The target is a proteic killer suppression protein from Actinomycetes, or possibly one domain of it. The site is a largely helical surface of mixed polar and nonpolar side chains, bordered by acidic residues on neighboring strands and loops.

Target sequence: MDVGYKDNKLEKLCTNQREMQRKRPDIQKKLRLRINALRAAETLGDLVADDPGGAWHDLHGKRAGTWAGELSGNWRLLVEPTPNALSAVDATVVDIEDYH

The binder is an antibody Fv, which starts as: VH: QVQLQQSGPRLVRPSQTLSLTCAISGDSIDDGDYLWSWIRQSPSRGLEWLGRTIVFYFGKNYYAVSVKSRITVNPDTSRNQFTLQLNSVTPEDTALYYCAREVQLAGSSHAFDYWGQGTLVTVSS VL: QSALTQPASVSGSPGQSITISCTGTSSDVGYKNYVSWYQQHPDKAPKVLLYDVSKRPSGVSSRFSGSKSGNTASLTISGLQAEDQADYHCSSLTRTRRIVFGGGTKLTVL

In silico complex, binder last:
């Protein structure tokens, strides 16, 4: 997919190995795997099928249109596909969030 | 400094499997910023991208449509290398084969910034 | 059949400017800005000259510039020099995440 980022801080964290290791050593390995899967997949549907370790799923309610991928037991990578459909070829990384 | 070193046989018989190896130095194959590709060149077809690998991910669209039924590209993280296997070769597969590092930065950049030295593979009886 | 169309050959004199075209479709050259250009001297591997249509890697001369309009990308070489005599290839990442190349252009410096 074509991967964009909500802001420069998030982009640096997700694309710069030293920044990732320095700020988020706890999720670094899984964050690399999720970002690599996003870049490699042709569509959102292919991402879901071909990265089962990400446990990719859509969110509901006011978060409809956002999808979550696993970074740890509690941490998630949040992305917004464009359009919100399995055929989407564009995605924006919007957050890294702690789920409780 | 990143270097890509190719190895493999230069003569392959029709119907056999073409196998090439690309050894990486100065970088790690599991570096998240890069993909790893095979590209070939012939006088009749010019440069032709064959396929790529990304460590820990295998998608159906990692190979060129023209070869996807016959090709496999495999990473070997323990040896920091990746391989090309092309099955059921014909004289049409005679070409100069390159491995290359594929840059994919932040969804905005794409290039092949480092290339192997090339391996001329002849498919002939 | 090459996915991208380049002229087979172009020639120029030292000091002149030349332009090499690369024409594709809305699914490749016309899809975002994933066009790159490679210079290849005889018996050498290709070397990246431009990426993202117009960006130069470190160490590439400012005589090389790139642009794109619709489905056609262009490489311009200004102040042509004898060492510019080589083959030039355009490339695009496609909408399906595959790579397509042009057929290549032989530049002769007269």
């Amino acid at each position: 997919m074509d991967v964009g980022y909500k802001d420069n801080k998030l982009e640096k964290l997700c694309t710069n190995q030293r920044e990732m290791q320095r700020k988020r050593p706890d999720i670094q390995k899984k964050l690399r795997l999720r970002i690599n899967a996003l870049r490699a997949a042709e569509t959102l549907g292919d991402l879901v099928a071909d990265d089962p370790g990400g446990a990719w799923h859509d969110l509901h309610g006011k978060r409809a249109g956002t999808w979550a991928g696993e970074l740890s037991g509690n941490w998630r990578l949040l992305v917004e596909p464009t359009p919100n459909a399995l055929s989407a070829v564009d995605a924006t990384v919007v957050d890294i969030e702690d789920y409780h | 400094q990143v270097q890509l070193q190719q190895s493999g046989p230069r003569l392959v018989r029709p119907s056999q499997t073409l196998s090439l190896t690309c050894a990486i130095s100065g970088d790690s194959i599991d570096d998240g910023d890069y993909l790893w590709s095979w590209i070939r060149q012939s006088p009749s077809r010019g440069l032709e991208w064959l396929g790529r690998t990304i460590v820990f991910y295998f998608g159906k669209n990692y190979y060129a449509v023209s070869v996807k039924s016959r090709i496999t590209v495999n990473p070997d993280t323990s040896r920091n290398q990746f391989t090309l296997q092309l099955n059921s070769v014909t004289p049409e597969d005679t070409a100069l084969y390159y491995c290359a590092r594929e840059v994919q930065l932040a969804g905005s950049s794409h290039a092949f910034d480092y290339w192997g030295q090339g391996t001329l593979v002849t498919v002939s009886s | 059949q090459s996915a991208l169309t380049q002229p087979a050959s172009v020639s120029g004199s030292p000091g002149q400017s030349i332009t090499i075209s690369c024409t594709g479709t809305s699914s490749d050259v016309g899809y975002k800005n994933y066009v790159s250009w490679y210079q290849q001297h005889p018996d050498k591997a290709p070397k990246v000259l431009l990426y993202d249509v117009s960006k130069r890697p470190s160490g590439v001369s400012s005589r090389f510039s790139g642009s794109k309009s619709g489905n056609t990308a262009s490489l311009t070489i200004s102040g042509l020099q004898a060492e510019d005599q080589a083959d030039y290839h355009c490339s695009s990442l496609t909408r399906t995440r595959r790579i397509v190349f042009g057929g290549g252009t032989k530049l002769t410096v007269l």

Binder residues carry H: or L: for the heavy or light chain and are numbered sequentially along each chain, not by an antibody scheme. Target residues have no prefix. Every structure, and every gain or loss in binding, is a computational estimate rather than a measurement.

At the outset, CDR-H2 lies against L33, A37 and A40, CDR-H3 meets R39, and the light chain gathers around D2. Each candidate is built on and compared with the working design, the best so far.

The first candidate is H:G32→S/L:Y31→N. In CDR-H1, H:G32 grazes R32 and N36, while in CDR-L1, L:Y31 rests against D2 and hydrogen-bonds to it. Carrying both mutations, the binder is predicted to bind better, and it becomes the working design. H:S32 hydrogen-bonds to N36 through its backbone, whereas L:N31 has no lasting contact. The salt bridge from L:K32 to D2 gives way to one from L:R95, framework residue H:Y62 bonds to the E42 backbone, and some packing on A40 is lost. The new polar contacts may outweigh the losses, but neither mutation can be credited alone.

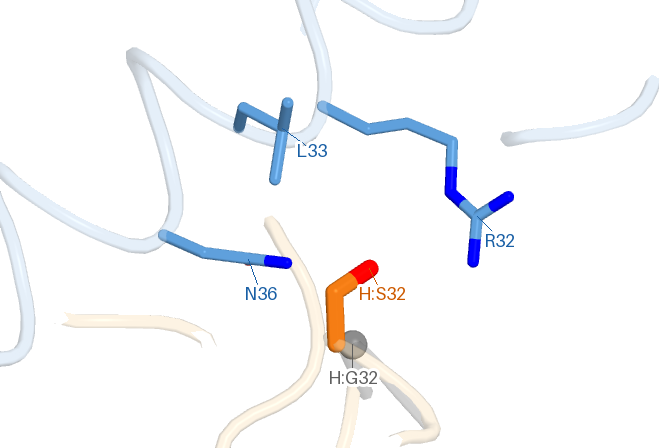
H:G32→S beside R32, L33 and N36, with the old binder laid onto the new pose, the old side chain gray, the new one orange and target residues blue. The close-ups each come from a single predicted structure, whose polar contacts are dashed; some don't hold up in repeat predictions, and the text doesn't count them.

H:Q104→N shortens a CDR-H3 side chain that leans on R39 and hydrogen-bonds to its backbone. This mutation greatly strengthens predicted binding and is carried forward. H:N104 bonds to the backbone of N36 instead, while H:F56 gains packing on A37 and H:Y57 on D51. An amide shorter by one methylene probably lets the heavy chain settle more snugly against the helix.

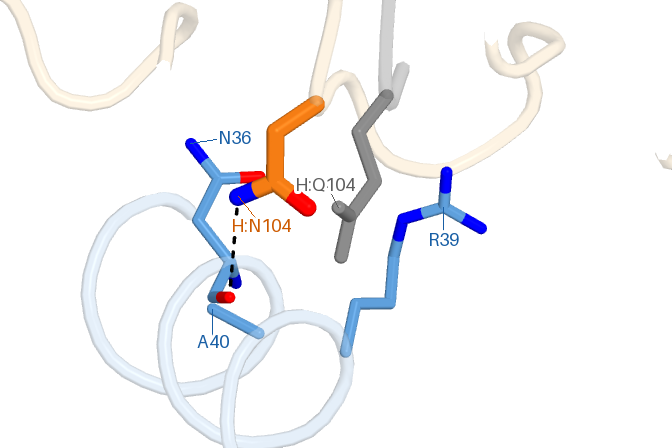
H:Q104→N with N36, R39 and A40.

H:F56→H alters the CDR-H2 ring that covers L33, N36 and A37. Our model suggests that it severely hinders recognition, so H:F56 stays. Histidine only brushes L33. Its smaller, more polar ring appears a poor match for this mostly nonpolar patch.

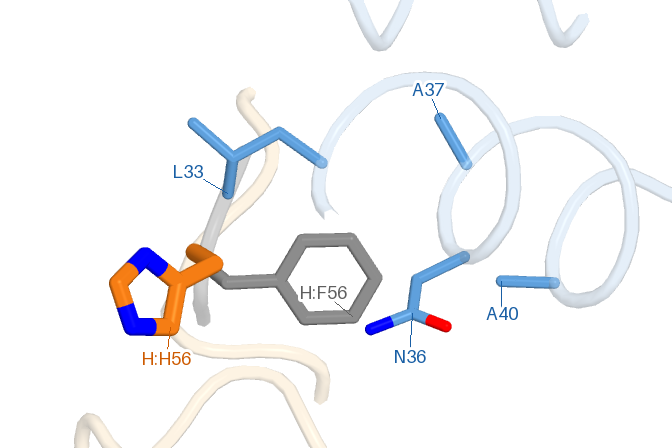
H:F56→H with L33, N36, A37 and A40.

H:F58→S/H:L105→I/L:K32→R spans three loops. H:F58 touches P52 and shares a backbone hydrogen bond with D50, the H:L105 backbone bonds to R39, and L:K32 lies against D2 while bonding to the V3 backbone. The predicted consequence is strengthened binding, and all three mutations enter the working design. H:S58 scarcely reaches D50, H:I105 keeps the bond to R39, and L:R32 forms a salt bridge with D2. H:N104 also gains a hydrogen bond to R39. Arginine's guanidinium pairs well with a carboxylate and may explain the gain, although its share is not isolated.

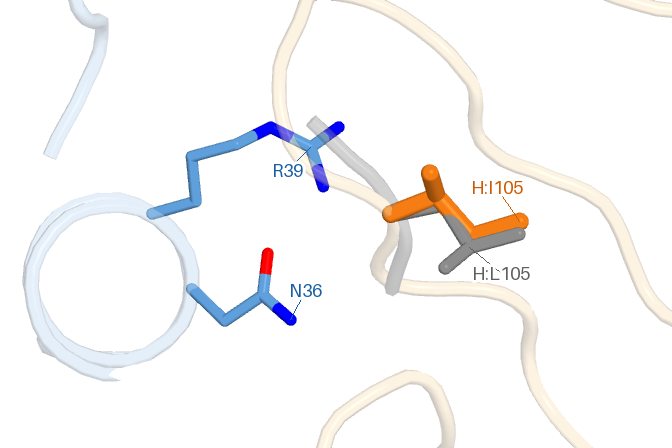
H:L105→I with N36 and R39.

L:R32→S replaces that arginine, the CDR-L1 partner of D2. With serine there, the binder is expected to bind far worse than the working design, which stands. No reliable pose emerges, but a short, neutral side chain presumably lacks the reach and charge to pair with D2.

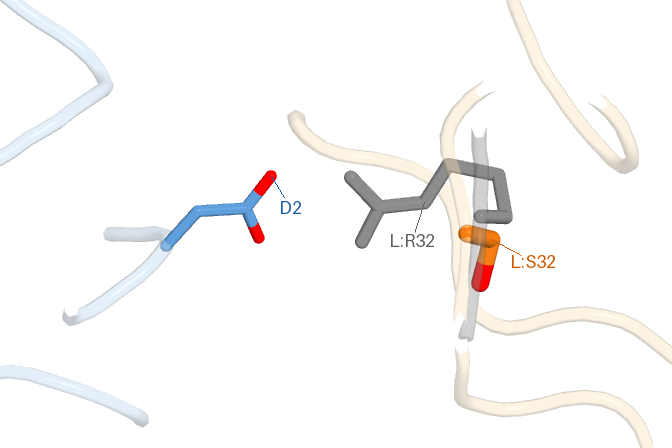
L:R32→S near D2, laid onto the earlier design's pose.

In H:S32→G/H:S58→L/H:G107→R, the outgoing H:S32 and H:G107 bond through their backbones to N36 and R39 respectively, and H:S58 grazes D50. The combination sharply weakens modelled binding and is set aside. H:G32 keeps the N36 bond and H:L58 gains a backbone bond to D50, but H:R107 trades R39 for packing on T15, and H:A106 loses I35 and N36. A bulky residue in place of glycine may displace the tip of CDR-H3, though the other mutations could contribute.

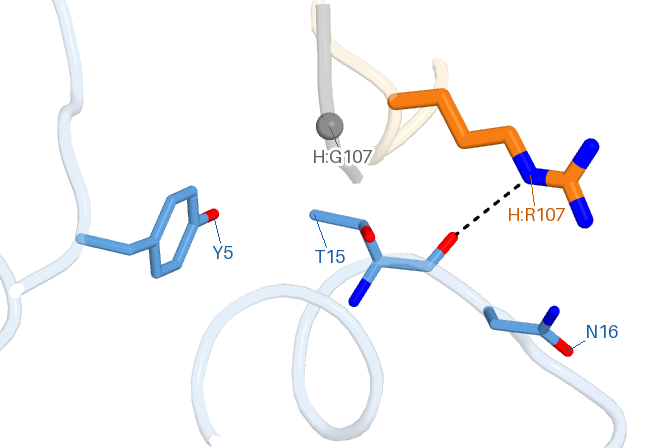
H:G107→R with Y5, T15 and N16.

H:S58→Q/L:R97→N changes the serine near D50 together with a CDR-L3 arginine. L:R97 lies along M1, A40, A41 and E42, pairs with D2 and hydrogen-bonds to the R39 backbone. The model suggests much poorer recognition, and neither mutation is kept. The complex cannot be placed with confidence. Loss of the well-connected arginine seems the likelier cause.

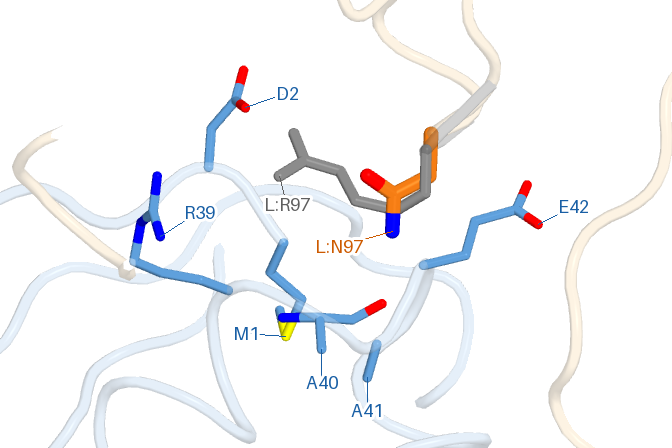
L:R97→N on the earlier design's pose, with M1, D2 and R39 through E42.

L:R95→G removes a CDR-L3 side chain that forms salt bridges with D2 and D90. The computed consequence is weakened binding, so the arginine remains. L:G95 only skims E42. A new backbone bond between H:S58 and D50 apparently cannot make up for the missing charge pairs.

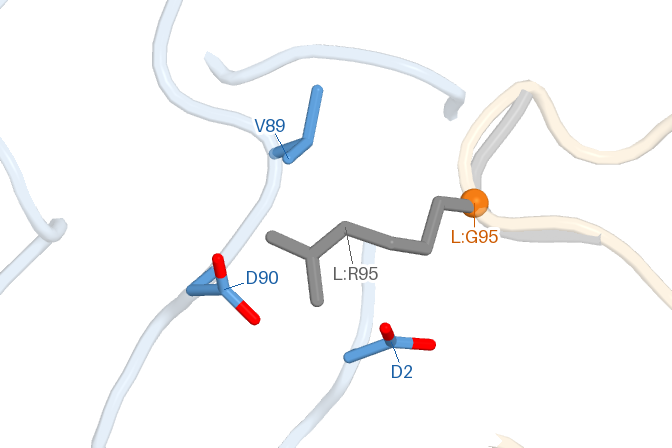
L:R95→G with D2, V89 and D90.

L:R95→N puts a neutral amide in place of the same partner of D2 and D90. Carrying it, the binder is predicted to bind far worse, and the candidate is dropped. L:N95 makes no stable contact, H:N104 loses its bond to R39, and H:A106 leaves I35. Both substitutions point to a need for the charged side chain, and the added disturbance in CDR-H3 may be why asparagine costs more than glycine.

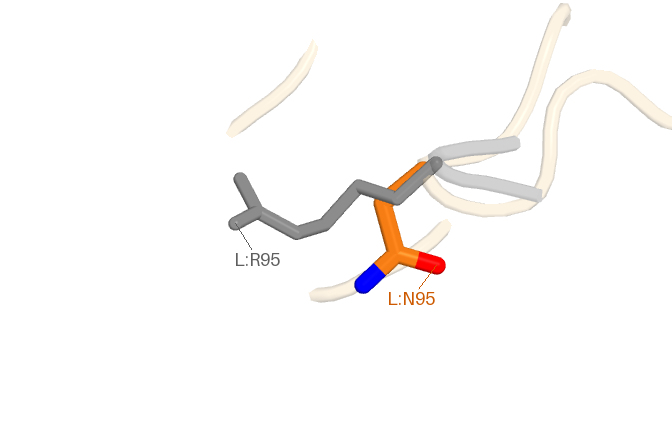
L:R95→N, with the old binder laid onto the new pose and no target residue near enough to draw.

H:S109→R/L:R95→K/L:R97→I changes a CDR-H3 serine whose backbone bonds to R39, along with both CDR-L3 arginines that pair with D2. Together these mutations greatly weaken predicted binding and are discarded. There is no trustworthy pose to inspect. Lysine preserves a charge while isoleucine removes one, but the individual effects cannot be separated.

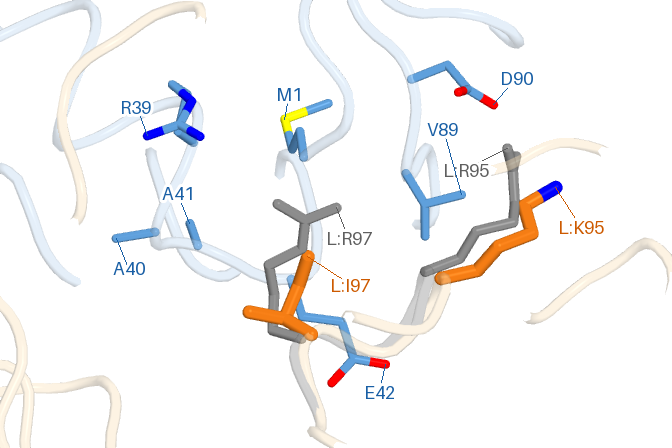
L:R95→K/L:R97→I on the earlier design's pose, with M1, R39 through E42, V89 and D90.

H:A106→R enlarges a CDR-H3 residue that sits against I35 and bonds to N36 through its backbone. Our model indicates that this strongly hinders recognition, so alanine is retained. H:R106 finds no steady partner, although H:D31 gains a salt bridge with the target's R32. The space beside I35 probably suits a methyl group much better than a long, charged chain.

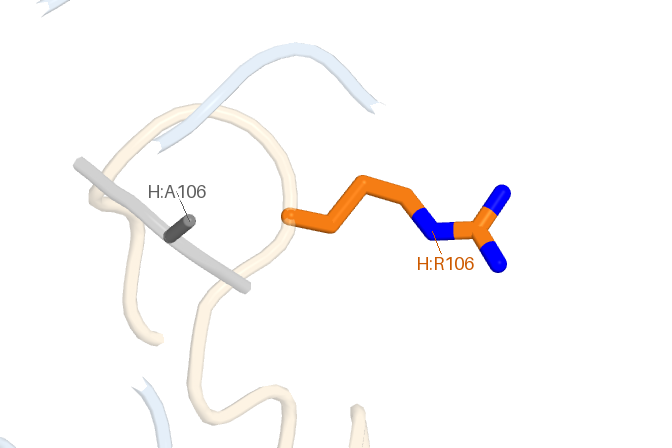
H:A106→R, with the old binder laid onto the new pose and no target residue within drawing range.

L:R32→G strips away the CDR-L1 side chain that pairs with D2. The expected consequence is much weaker binding, and the working design is unchanged. The pose is uncertain, but glycine and serine fare alike here, which supports the inference that the salt bridge matters.

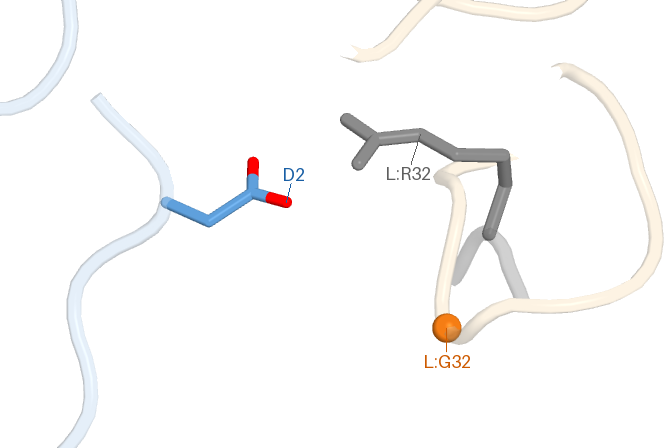
L:R32→G near D2, laid onto the earlier design's pose.

H:N104→F/H:I105→L/H:S108→G lies wholly in CDR-H3. H:N104 hydrogen-bonds to R39 and the N36 backbone, the H:I105 backbone bonds to R39, and H:S108 just reaches R39. With these mutations, the binder is modelled to bind far worse, and none is adopted. H:F104 rests on R39 and A40 without the amide's bonds, while the other two positions keep their contacts. H:D33 loses its bond to N36, and CDR-H2 loses packing on A37 and D46. The large ring may be nudging neighboring loops away.

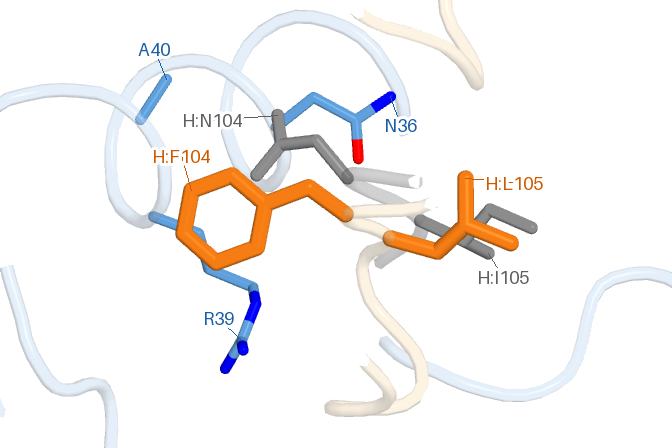
H:N104→F/H:I105→L with N36, R39 and A40.

H:S32→G/H:S108→F replaces the serine whose backbone bonds to N36 and the one that brushes R39. The pair weakens computed binding and is not kept. H:G32 preserves the backbone bond, H:F108 has no persistent contact, and H:F56 slips off L33. That lost packing may matter, but the contacts do not reveal which mutation is responsible.

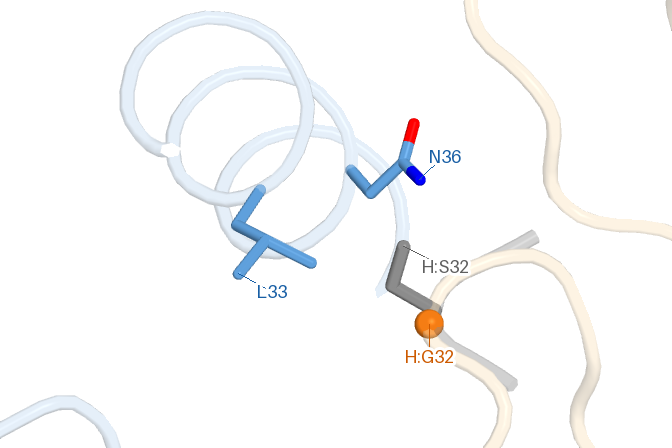
H:S32→G with L33 and N36.

L:R97→E reverses the charge of the residue that pairs with D2 and stretches across M1 and R39 through E42. The model suggests that this badly impairs recognition, and L:R97 stays. No dependable pose results, but a carboxylate between D2 and E42 would probably be repelled, besides giving up arginine's reach.

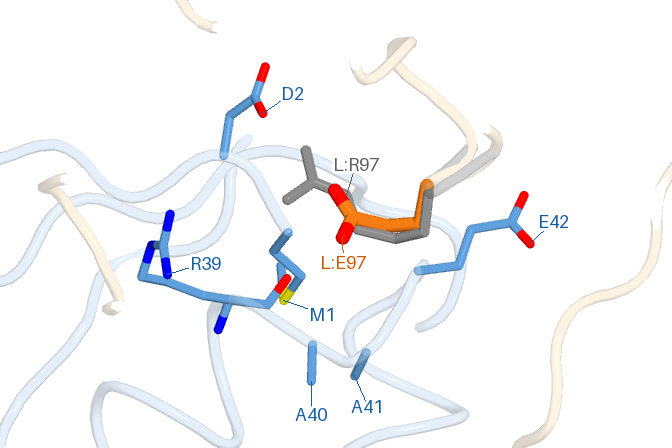
L:R97→E on the earlier design's pose, with M1, D2 and R39 through E42.

L:R95→Y/L:R98→N exchanges two CDR-L3 arginines, the first paired with D2 and D90 and the second with E42. The predicted consequence is greatly weakened binding, so both arginines remain. The new contacts are unresolved. Neutral side chains plausibly leave this acidic edge without enough complementary charge.

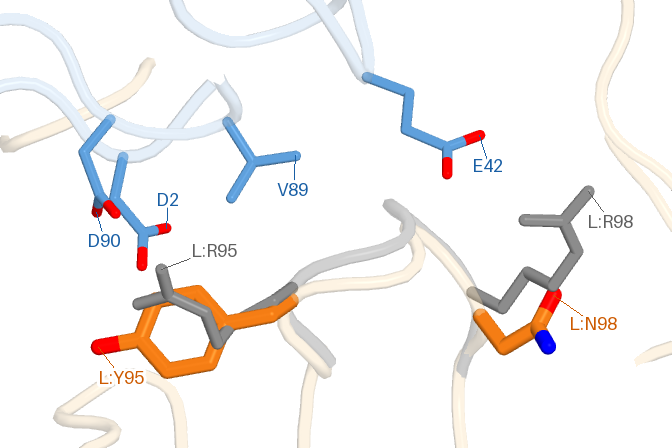
L:R95→Y/L:R98→N on the earlier design's pose, with D2, E42, V89 and D90.

H:I105→E/H:A106→S/H:S109→D makes CDR-H3 more polar. H:I105 and H:S109 hold R39 through their backbones, and H:A106 contacts I35 and N36. Carrying this set, the binder is expected to bind far worse, and the set is rejected. The model settles on no clear pose. Although acids might seem natural partners for R39, they may upset a loop that engages it by the main chain, or be repelled by the site's own acids.

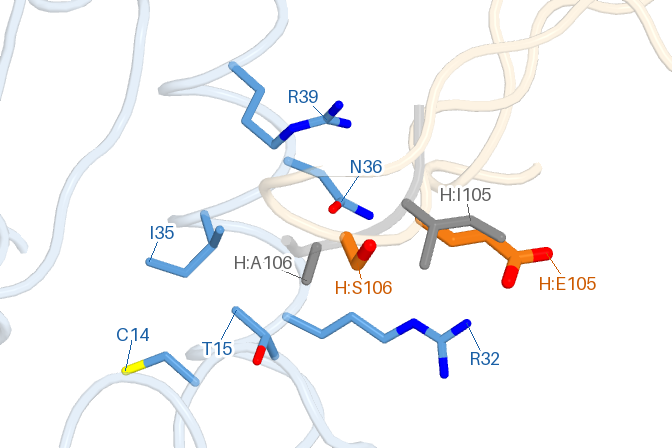
H:I105→E/H:A106→S on the earlier design's pose, with target residues including R32, I35, N36 and R39.

H:S58→G/H:G107→T alters the serine that grazes D50 and the glycine whose backbone bonds to R39. These mutations markedly weaken predicted binding and are left out. H:G58 has no steady contact, H:T107 loses R39 and only skims T15, and L:T96 comes away from E42. As with arginine, a side chain at H:107 may distort the loop, though neither substitution is tested alone.

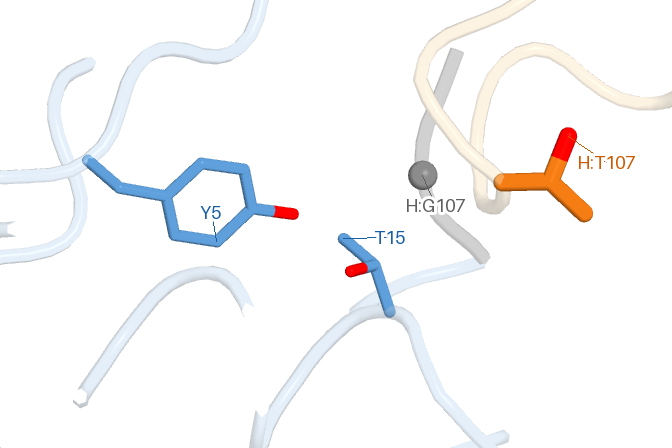
H:G107→T with Y5 and T15.

The best design overall is the fourth candidate, which carries H:G32→S/H:F58→S/H:Q104→N/H:L105→I/L:Y31→N/L:K32→R. It is predicted to bind far better than the start, with a confidently modelled interface.

Final sequence: VH: QVQLQQSGPRLVRPSQTLSLTCAISGDSIDDSDYLWSWIRQSPSRGLEWLGRTIVFYSGKNYYAVSVKSRITVNPDTSRNQFTLQLNSVTPEDTALYYCAREVNIAGSSHAFDYWGQGTLVTVSS VL: QSALTQPASVSGSPGQSITISCTGTSSDVGNRNYVSWYQQHPDKAPKVLLYDVSKRPSGVSSRFSGSKSGNTASLTISGLQAEDQADYHCSSLTRTRRIVFGGGTKLTVL

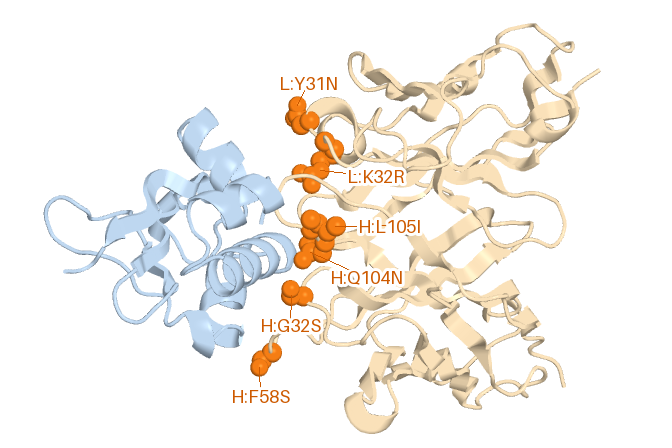
The whole final complex, with the target pale blue, the binder pale orange and the side chains that differ from the start as orange spheres.

Against this target, the predictions favor a positively charged light chain facing D2, E42 and D90. Single mutations support arginine at L:32, L:95 and L:97, where the last supplies packing as well as charge. L:R98 adds a salt bridge to E42, though it is never tested alone.

Along the helix, they favor a nonpolar ring at H:56 over L33 and A37, the short amide of asparagine at H:104, and a small alanine at H:106 beside I35. CDR-H3 holds N36 and R39 largely through its backbone, so its shape appears important, and combined mutations suggest keeping glycine at H:107. H:Y57, H:K60 and H:Y62 complete the modelled interface around E42, D46 and D50, but are not varied. The changes to avoid, by these predictions, are neutral or acidic replacements for the light-chain arginines, a polar ring at H:56, and added bulk or negative charge at the tip of CDR-H3.